The target is a WXG100 family type VII secretion target protein from Pseudonocardiaceae.

Target sequence: MSSELKINPDGVRGGATRLDGVGTDFGKDAGDLKAKLQAEGQPWGDDESGQNFAKDYVPAADAISKAVGDVAAALTQIAKNLKAQADAHEGTDSSSAQTFDNTQV

Starting minibinder sequence: SPIIRQMTSAMKMLIAFLKAAKKIKKSSGSGEAKDEIEKLMKKLKEISDILVEIGEELANKLDPHDPEIIADMKALKKAQKEFNKVFNN

Structure prediction before any mutation:
Amino acid sequence: MSSELKINPDGVRGGATRLDGVGTDFGKDAGDLKAKLQAEGQPWGDDESGQNFAKDYVPAADAISKAVGDVAAALTQIAKNLKAQADAHEGTDSSSAQTFDNTQV
Amino acid sequence: SPIIRQMTSAMKMLIAFLKAAKKIKKSSGSGEAKDEIEKLMKKLKEISDILVEIGEELANKLDPHDPEIIADMKALKKAQKEFNKVFNN
């Protein structure tokens, strides 16, 4: 499957669908992580490095929870743009990558 | 290609998340939170591979010889190399 070397219009559209799906799944996993972090409370270790990380941990956990949503939104937007690009390419029906052999148009 | 540049921006977001996730994983004493972070990190790796695969297909569909598209793909692949460096450390 991934060994295909040639261009495939369905490949871009199929990739957009894959990306939309993984973006959605990533967003769902963000909810799971948020719930587990809230349930557990104190994840740092038992040494001085753990205390330093504890001061960084709470803001980082909040940033991660937000960043997961932002990543999912970015992936969804890219998927939409890929689908629009695939639609535009099919609508023009131009094989612009190769020699254009149609001189009778 | 604006889309390929969007993919590079997304890859940089993945790198930033990955760095933050690794800090939390190192400081976490909780097995459940650590497992969820590892699960998300693996999904980020999958996403990074998908972005590059789709980027290559899009570049070939548009014009693989266009200098702008070549530069955009070079930037995307460079960002993925940085992602992999962070992911493997």
């Amino acid at each position: 499957m991934s060994s295909e070397l040639k261009i495939n219009p369905d490949g871009v559209r199929g990739g957009a669908t894959r990306l939309d799906g993984v973006g959605t799944d990533f967003g769902k996993d963000a909810g799971d992580l948020k719930a587990k972090l809230q349930a557990e409370g104190q994840p740092w270790g038992d040494d001085e490095s753990g205390q330093n990380f504890a001061k960084d941990y709470v803001p980082a956990a909040d940033a991660i929870s937000k960043a997961v949503g932002d990543v999912a939104a970015a992936l969804t937007q890219i998927a939409k743009n890929l689908k629009a690009q695939a639609d535009a390419h099919e609508g023009t029906d131009s094989s612009s990558a190769q020699t254009f052999d149609n001189t009778q148009v | 290609s604006p889309i390929i540049r969007q993919m590079t921006s997304a890859m940089k977001m993945l790198i930033a998340f990955l760095k933050a996730a690794k800090k939390i994983k190192k400081s976490s004493g909780s097995g459940e939170a650590k497992d969820e972070i590892e699960k998300l990190m693996k999904k980020l790796k999958e996403i990074s591979d998908i972005l590059v695969e789709i980027g290559e297909e899009l570049a070939n569909k548009l014009d693989p010889h266009d200098p702008e598209i070549i530069a955009d793909m070079k930037a995307l692949k460079k960002a993925q190399k940085e992602f992999n460096k962070v992911f493997n450390n």

Every structure and outcome described here was computed, and none comes from a binding measurement.

## Candidate 1: L40V

L40V came out ahead of the starting design in the prediction and became the current lead. On the binder's second helix, Leu40 had rested against the target's Phe26, Asp29 and Leu33. The shorter valine kept the last two, while binder Leu58 reached target Val12. The helix may have settled differently, though the contacts offer no firm explanation.

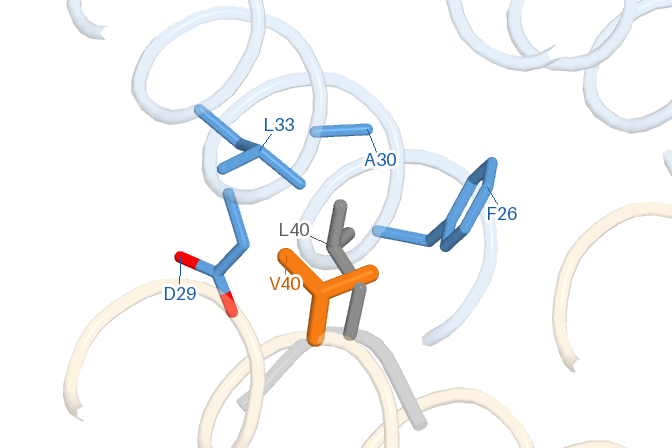
L40V, with the old side chain in gray, the new one in orange, and target residues Phe26, Asp29, Ala30 and Leu33 in blue. In every panel, a dashed line is a polar contact in that particular model; a bond that most other predictions lack is treated as absent in the text.

## Candidate 2: L44M

With L44M, predicted affinity was essentially unchanged, so Leu44 stayed. Both side chains at this second-helix position lay against the target's Phe26, suggesting that either nonpolar residue could cover the ring.

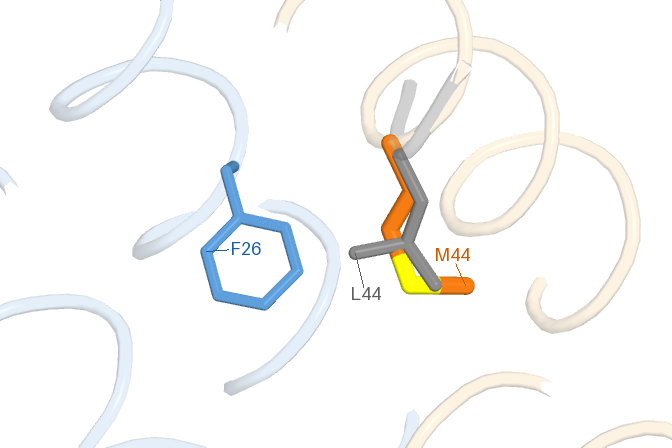
L44M beside the target's Phe26.

## Candidate 3: V40R

V40R was predicted to be harmless but did not displace the current lead. Arginine kept valine's contacts with target Asp29 and Leu33, reached Phe26, and added backbone hydrogen bonds and a salt bridge to Asp29. Losses elsewhere, including binder Leu58's contact with target Val12, may have offset these gains.

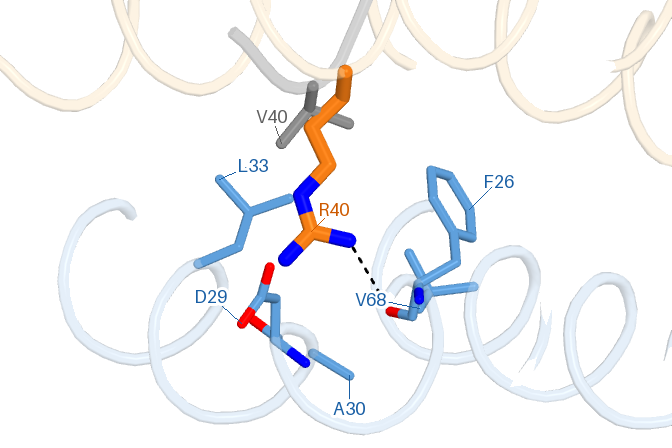
V40R among target residues Phe26, Asp29, Ala30, Leu33 and Val68.

## Candidate 4: E36N

The calculation was indifferent to E36N, which was set aside. Glu36, on the binder's second helix, had touched target Leu33 while sitting near the similarly charged Asp32. Asparagine removed that repulsion but only grazed the target, plausibly an even trade.

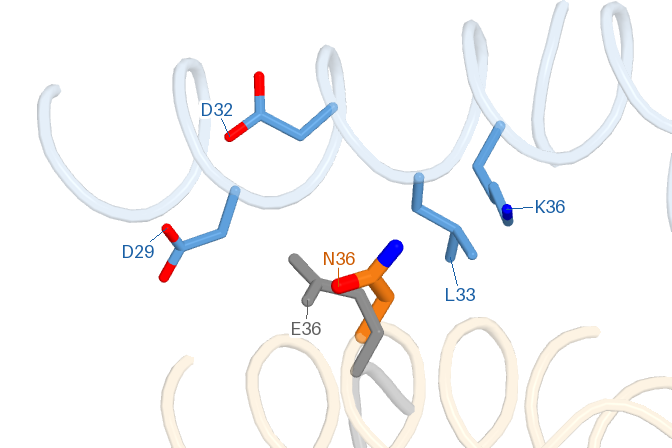
E36N facing the target's Asp29, Asp32, Leu33 and Lys36.

## Candidate 5: L51F

L51F came out level with the current lead in the prediction and was not kept. The binder's Leu51, also on the second helix, had touched target Leu19, and phenylalanine extended to Leu75 and Ile78 as well. Binder Met7 lost target Leu82, however, perhaps cancelling the extra hydrophobic contact.

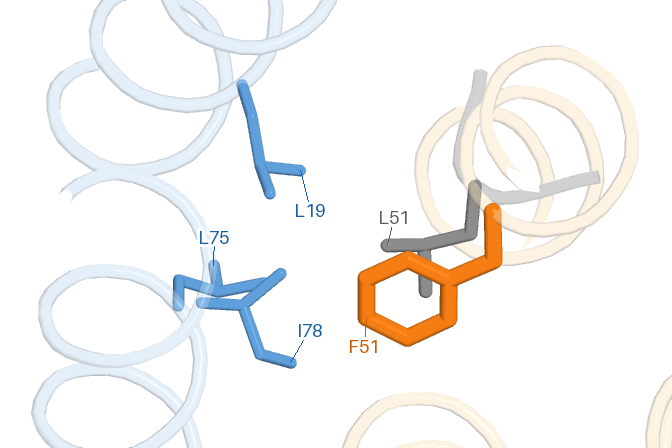
L51F with the target's Leu19, Leu75 and Ile78.

## Candidate 6: L44W/E57Q

L44W/E57Q was disfavored by the calculation, and both second-helix changes were dropped. Tryptophan still met target Phe26, while Gln57 barely reached target Gly11, where Glu57 had rested. Binder Glu36 and Val40 both lost target Leu33. The bulky ring may have lifted the helix, but neither change was tested alone.

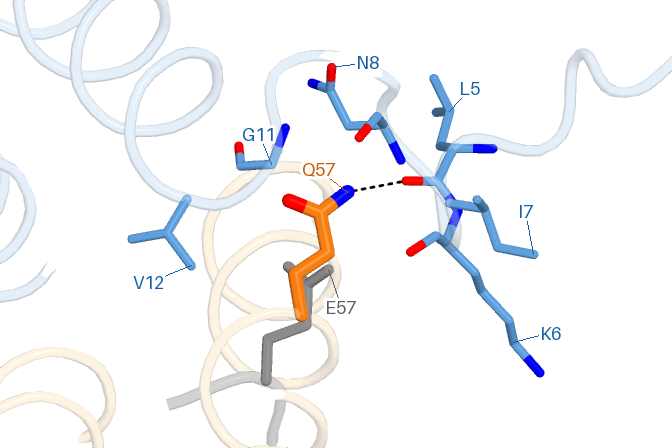
E57Q near target residues including Ile7, Asn8, Gly11 and Val12.

## Candidate 7: L51M

L51M was computed to be neutral, and leucine remained. Methionine exchanged leucine's contact with target Leu19 for glancing ones with Leu19, Leu75 and Ile78. Together with the phenylalanine result, this suggested a position tolerant of different hydrophobic shapes.

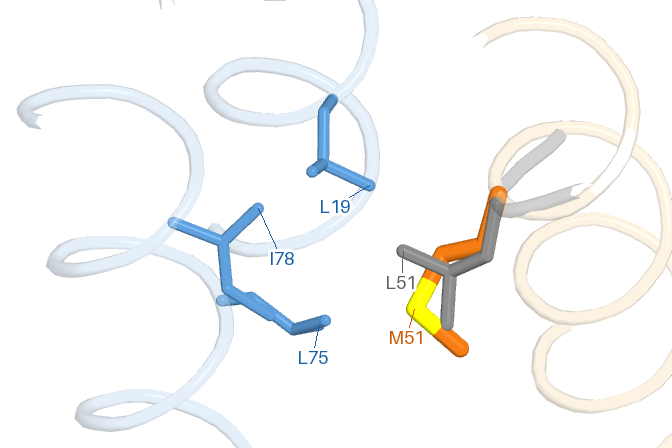
L51M alongside target residues Leu19, Leu75 and Ile78.

## Candidate 8: E32D/K39R

Predicted affinity held steady with E32D/K39R, leaving the current lead in place. Early in the binder's second helix, Asp32 only brushed target Lys36, as Glu32 had. Arg39 lost the salt bridge that Lys39 had made with target Asp29, so that pairing appeared dispensable.

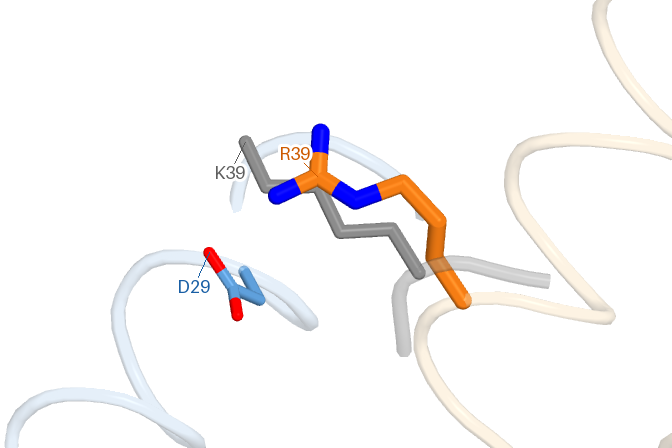
K39R and the target's Asp29.

## Candidate 9: I3V/L62F

I3V/L62F was neither favored nor disfavored by the calculation and was not adopted. On the first helix, valine kept target Leu82 but gave up isoleucine's contacts with Asn81 and Gln85. On the second, phenylalanine settled against target Gln85, which leucine had hardly reached. The effects may have balanced, or both may have been small.

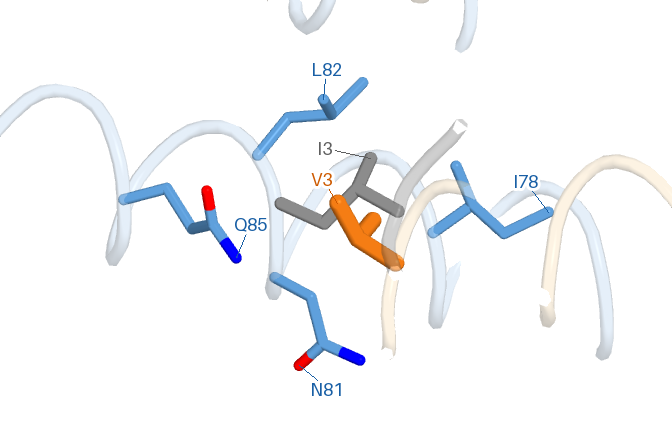
I3V next to the target's Ile78, Asn81, Leu82 and Gln85.

## Candidate 10: E53D

E53D made no real difference to the prediction, so Glu53 stayed. Both acids formed a salt bridge from the second helix to target Arg18, which apparently accommodated either length.

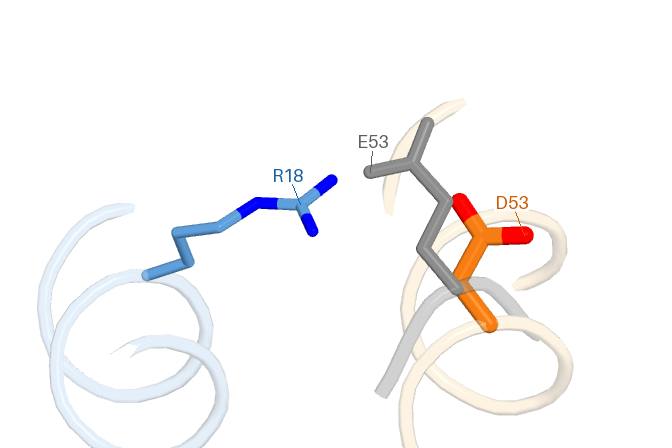
E53D opposite the target's Arg18.

## Candidate 11: A33I/K61L

Predicted affinity was higher with A33I/K61L, which became the current lead. At one end of the second helix, Ala33 had scarcely met the target, whereas isoleucine reached its Leu37 and Glu40. At the other, leucine kept lysine's contact with target Val12 and added Asn8 and His89. Better nonpolar coverage probably helped, though the credit cannot be divided between the changes.

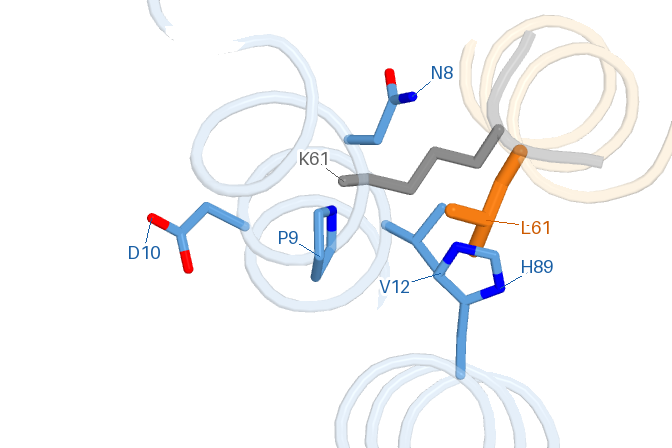
K61L among target residues Asn8, Pro9, Asp10, Val12 and His89.

## Candidate 12: I54V

I54V was predicted to be harmless, with no gain to carry forward. The smaller valine preserved isoleucine's contacts from the second helix to target Gly15 and Leu82, suggesting that the extra carbon contributed little.

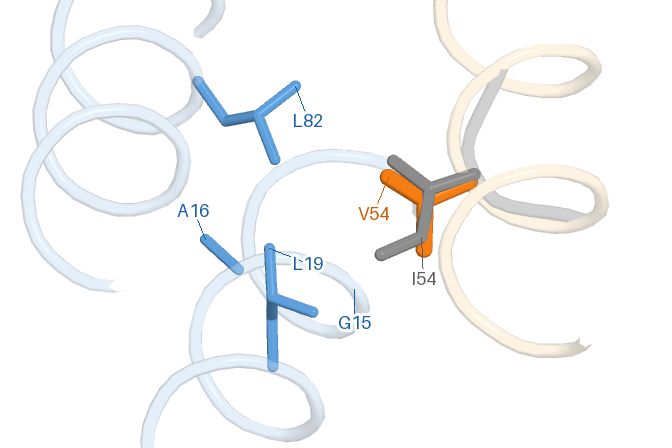
I54V with the target's Gly15, Ala16, Leu19 and Leu82.

## Candidate 13: S27L/I54T

The calculation favored S27L/I54T, making it the current lead. At the end of the first helix, Ser27 had touched only target Phe53, and leucine added Asp56 and Tyr57. Thr54 retained isoleucine's target partners, Gly15 and Leu82. A hydrophobic side chain against two aromatic rings is a plausible source of the gain, but neither change was isolated.

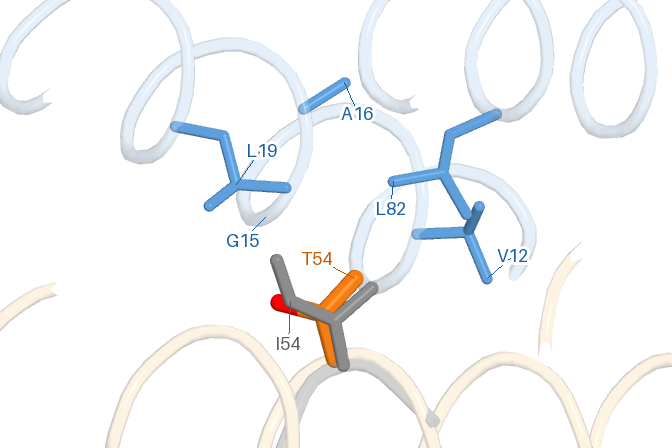
I54T near target residues Val12, Gly15, Ala16, Leu19 and Leu82.

## Candidate 14: I33K/L61T

I33K/L61T roughly tied with the current lead in the prediction and was passed over. Lys33 lost isoleucine's contact with target Leu37 but formed a salt bridge to Glu40 and a hydrogen bond to Tyr57. Thr61 kept target His89 while losing Ile7, Pro9 and Val12. New polar interactions may have compensated for the lost packing.

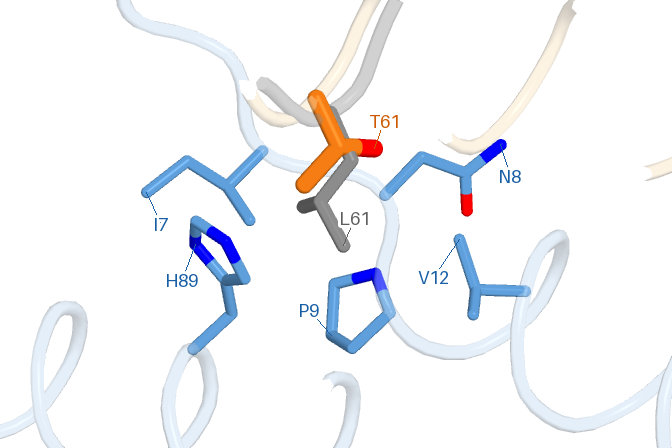
L61T beside the target's Ile7, Asn8, Pro9, Val12 and His89.

## Candidate 15: I37A

I37A was computed to be favorable and joined the current lead. Alanine still touched target Leu33 from the second helix, as isoleucine had. Elsewhere, binder Ile24 gained target Leu37, and binder Ser28, in the loop, gained target Tyr57. Removing bulk may have let this end of the binder sit closer.

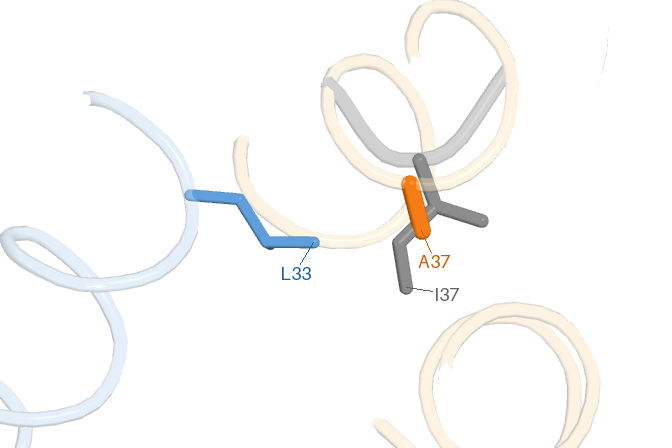
I37A and the target's Leu33.

## Candidate 16: F17W/K23N

F17W/K23N came out behind in the prediction, and both first-helix changes were discarded. Phe17 had nestled among target Phe26, Ala30, Ile64, Ala67 and Val68. Tryptophan kept these, adding Val71 and a hydrogen bond to Asp70, while Asn23 largely lost lysine's contacts with target Asp56 and Ala60. Binder Ala37 and Val40 also lost contacts. Crowding by the larger ring, the loss of lysine, or both could be responsible.

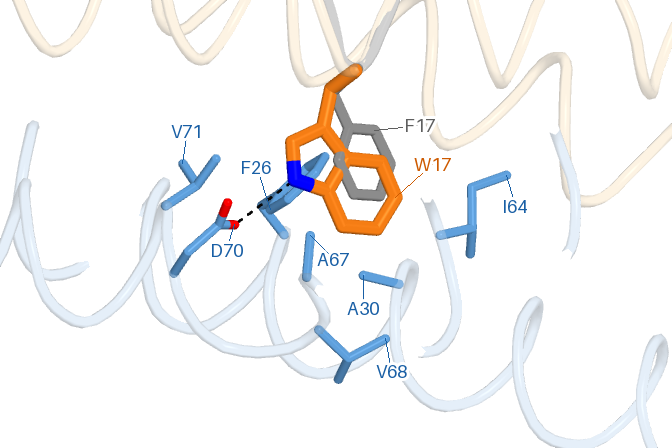
F17W among target residues Phe26, Ala30, Ile64, Ala67, Val68, Asp70 and Val71.

## Candidate 17: V40E

V40E was predicted to be harmful, so valine stayed. In the current lead it touched target Phe26, Asp29, Ala30 and Leu33. Glutamate hydrogen-bonded to the Ala30 backbone, but lost Phe26 and Leu33 and put a negative charge beside Asp29. Since arginine had been tolerated here, repulsion and lost hydrophobic contact are likelier causes than size.

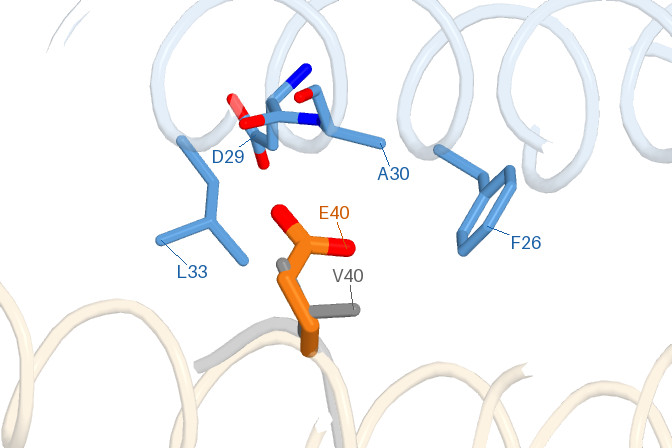
V40E facing the target's Phe26, Asp29, Ala30 and Leu33.

## What this target wants from a binder

The best design overall was candidate 15, which carried S27L/A33I/I37A/L40V/I54T/K61L. It came out far ahead of the start in the prediction, with a confidently modelled interface.

Final sequence: SPIIRQMTSAMKMLIAFLKAAKKIKKLSGSGEIKDEAEKVMKKLKEISDILVETGEELANLLDPHDPEIIADMKALKKAQKEFNKVFNN

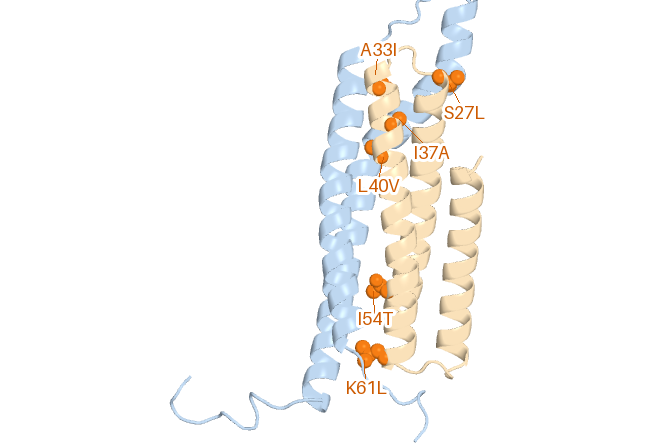
The final complex, with the target in pale blue, the binder in pale orange and the side chains that differ from the start as orange spheres.

The predictions favored two helices presenting a largely hydrophobic face. At its center, binder Phe17, Val40, Leu44 and Ile47 surrounded target Phe26. Binder Ile3, Met7 and Met13 covered the target's stretch from Asp70 to Gln85, and binder Ile50 and Leu51 met target Leu19. Several of these were never varied, so their roles rest on the modelled contacts alone.

Toward the ends of the interface, the favored designs placed sizeable nonpolar side chains at binder positions 27, 33 and 61, against target Phe53 and Tyr57, Leu37, and Val12 and His89, respectively. Each arrived with another change, and a polar pair at 33 and 61 did about as well. Near target Leu33, the calculation preferred alanine to isoleucine at binder position 37 and valine to leucine at 40, where arginine also served. Position 51 accepted varied hydrophobic residues, 54 accepted beta-branched ones, and either acid at 53 paired with target Arg18.

The predictions argued against an acid at binder position 40, beside target Asp29. They also suggested caution with tryptophan at 17 or 44, although each was tried only alongside a second change that loosened a contact of its own.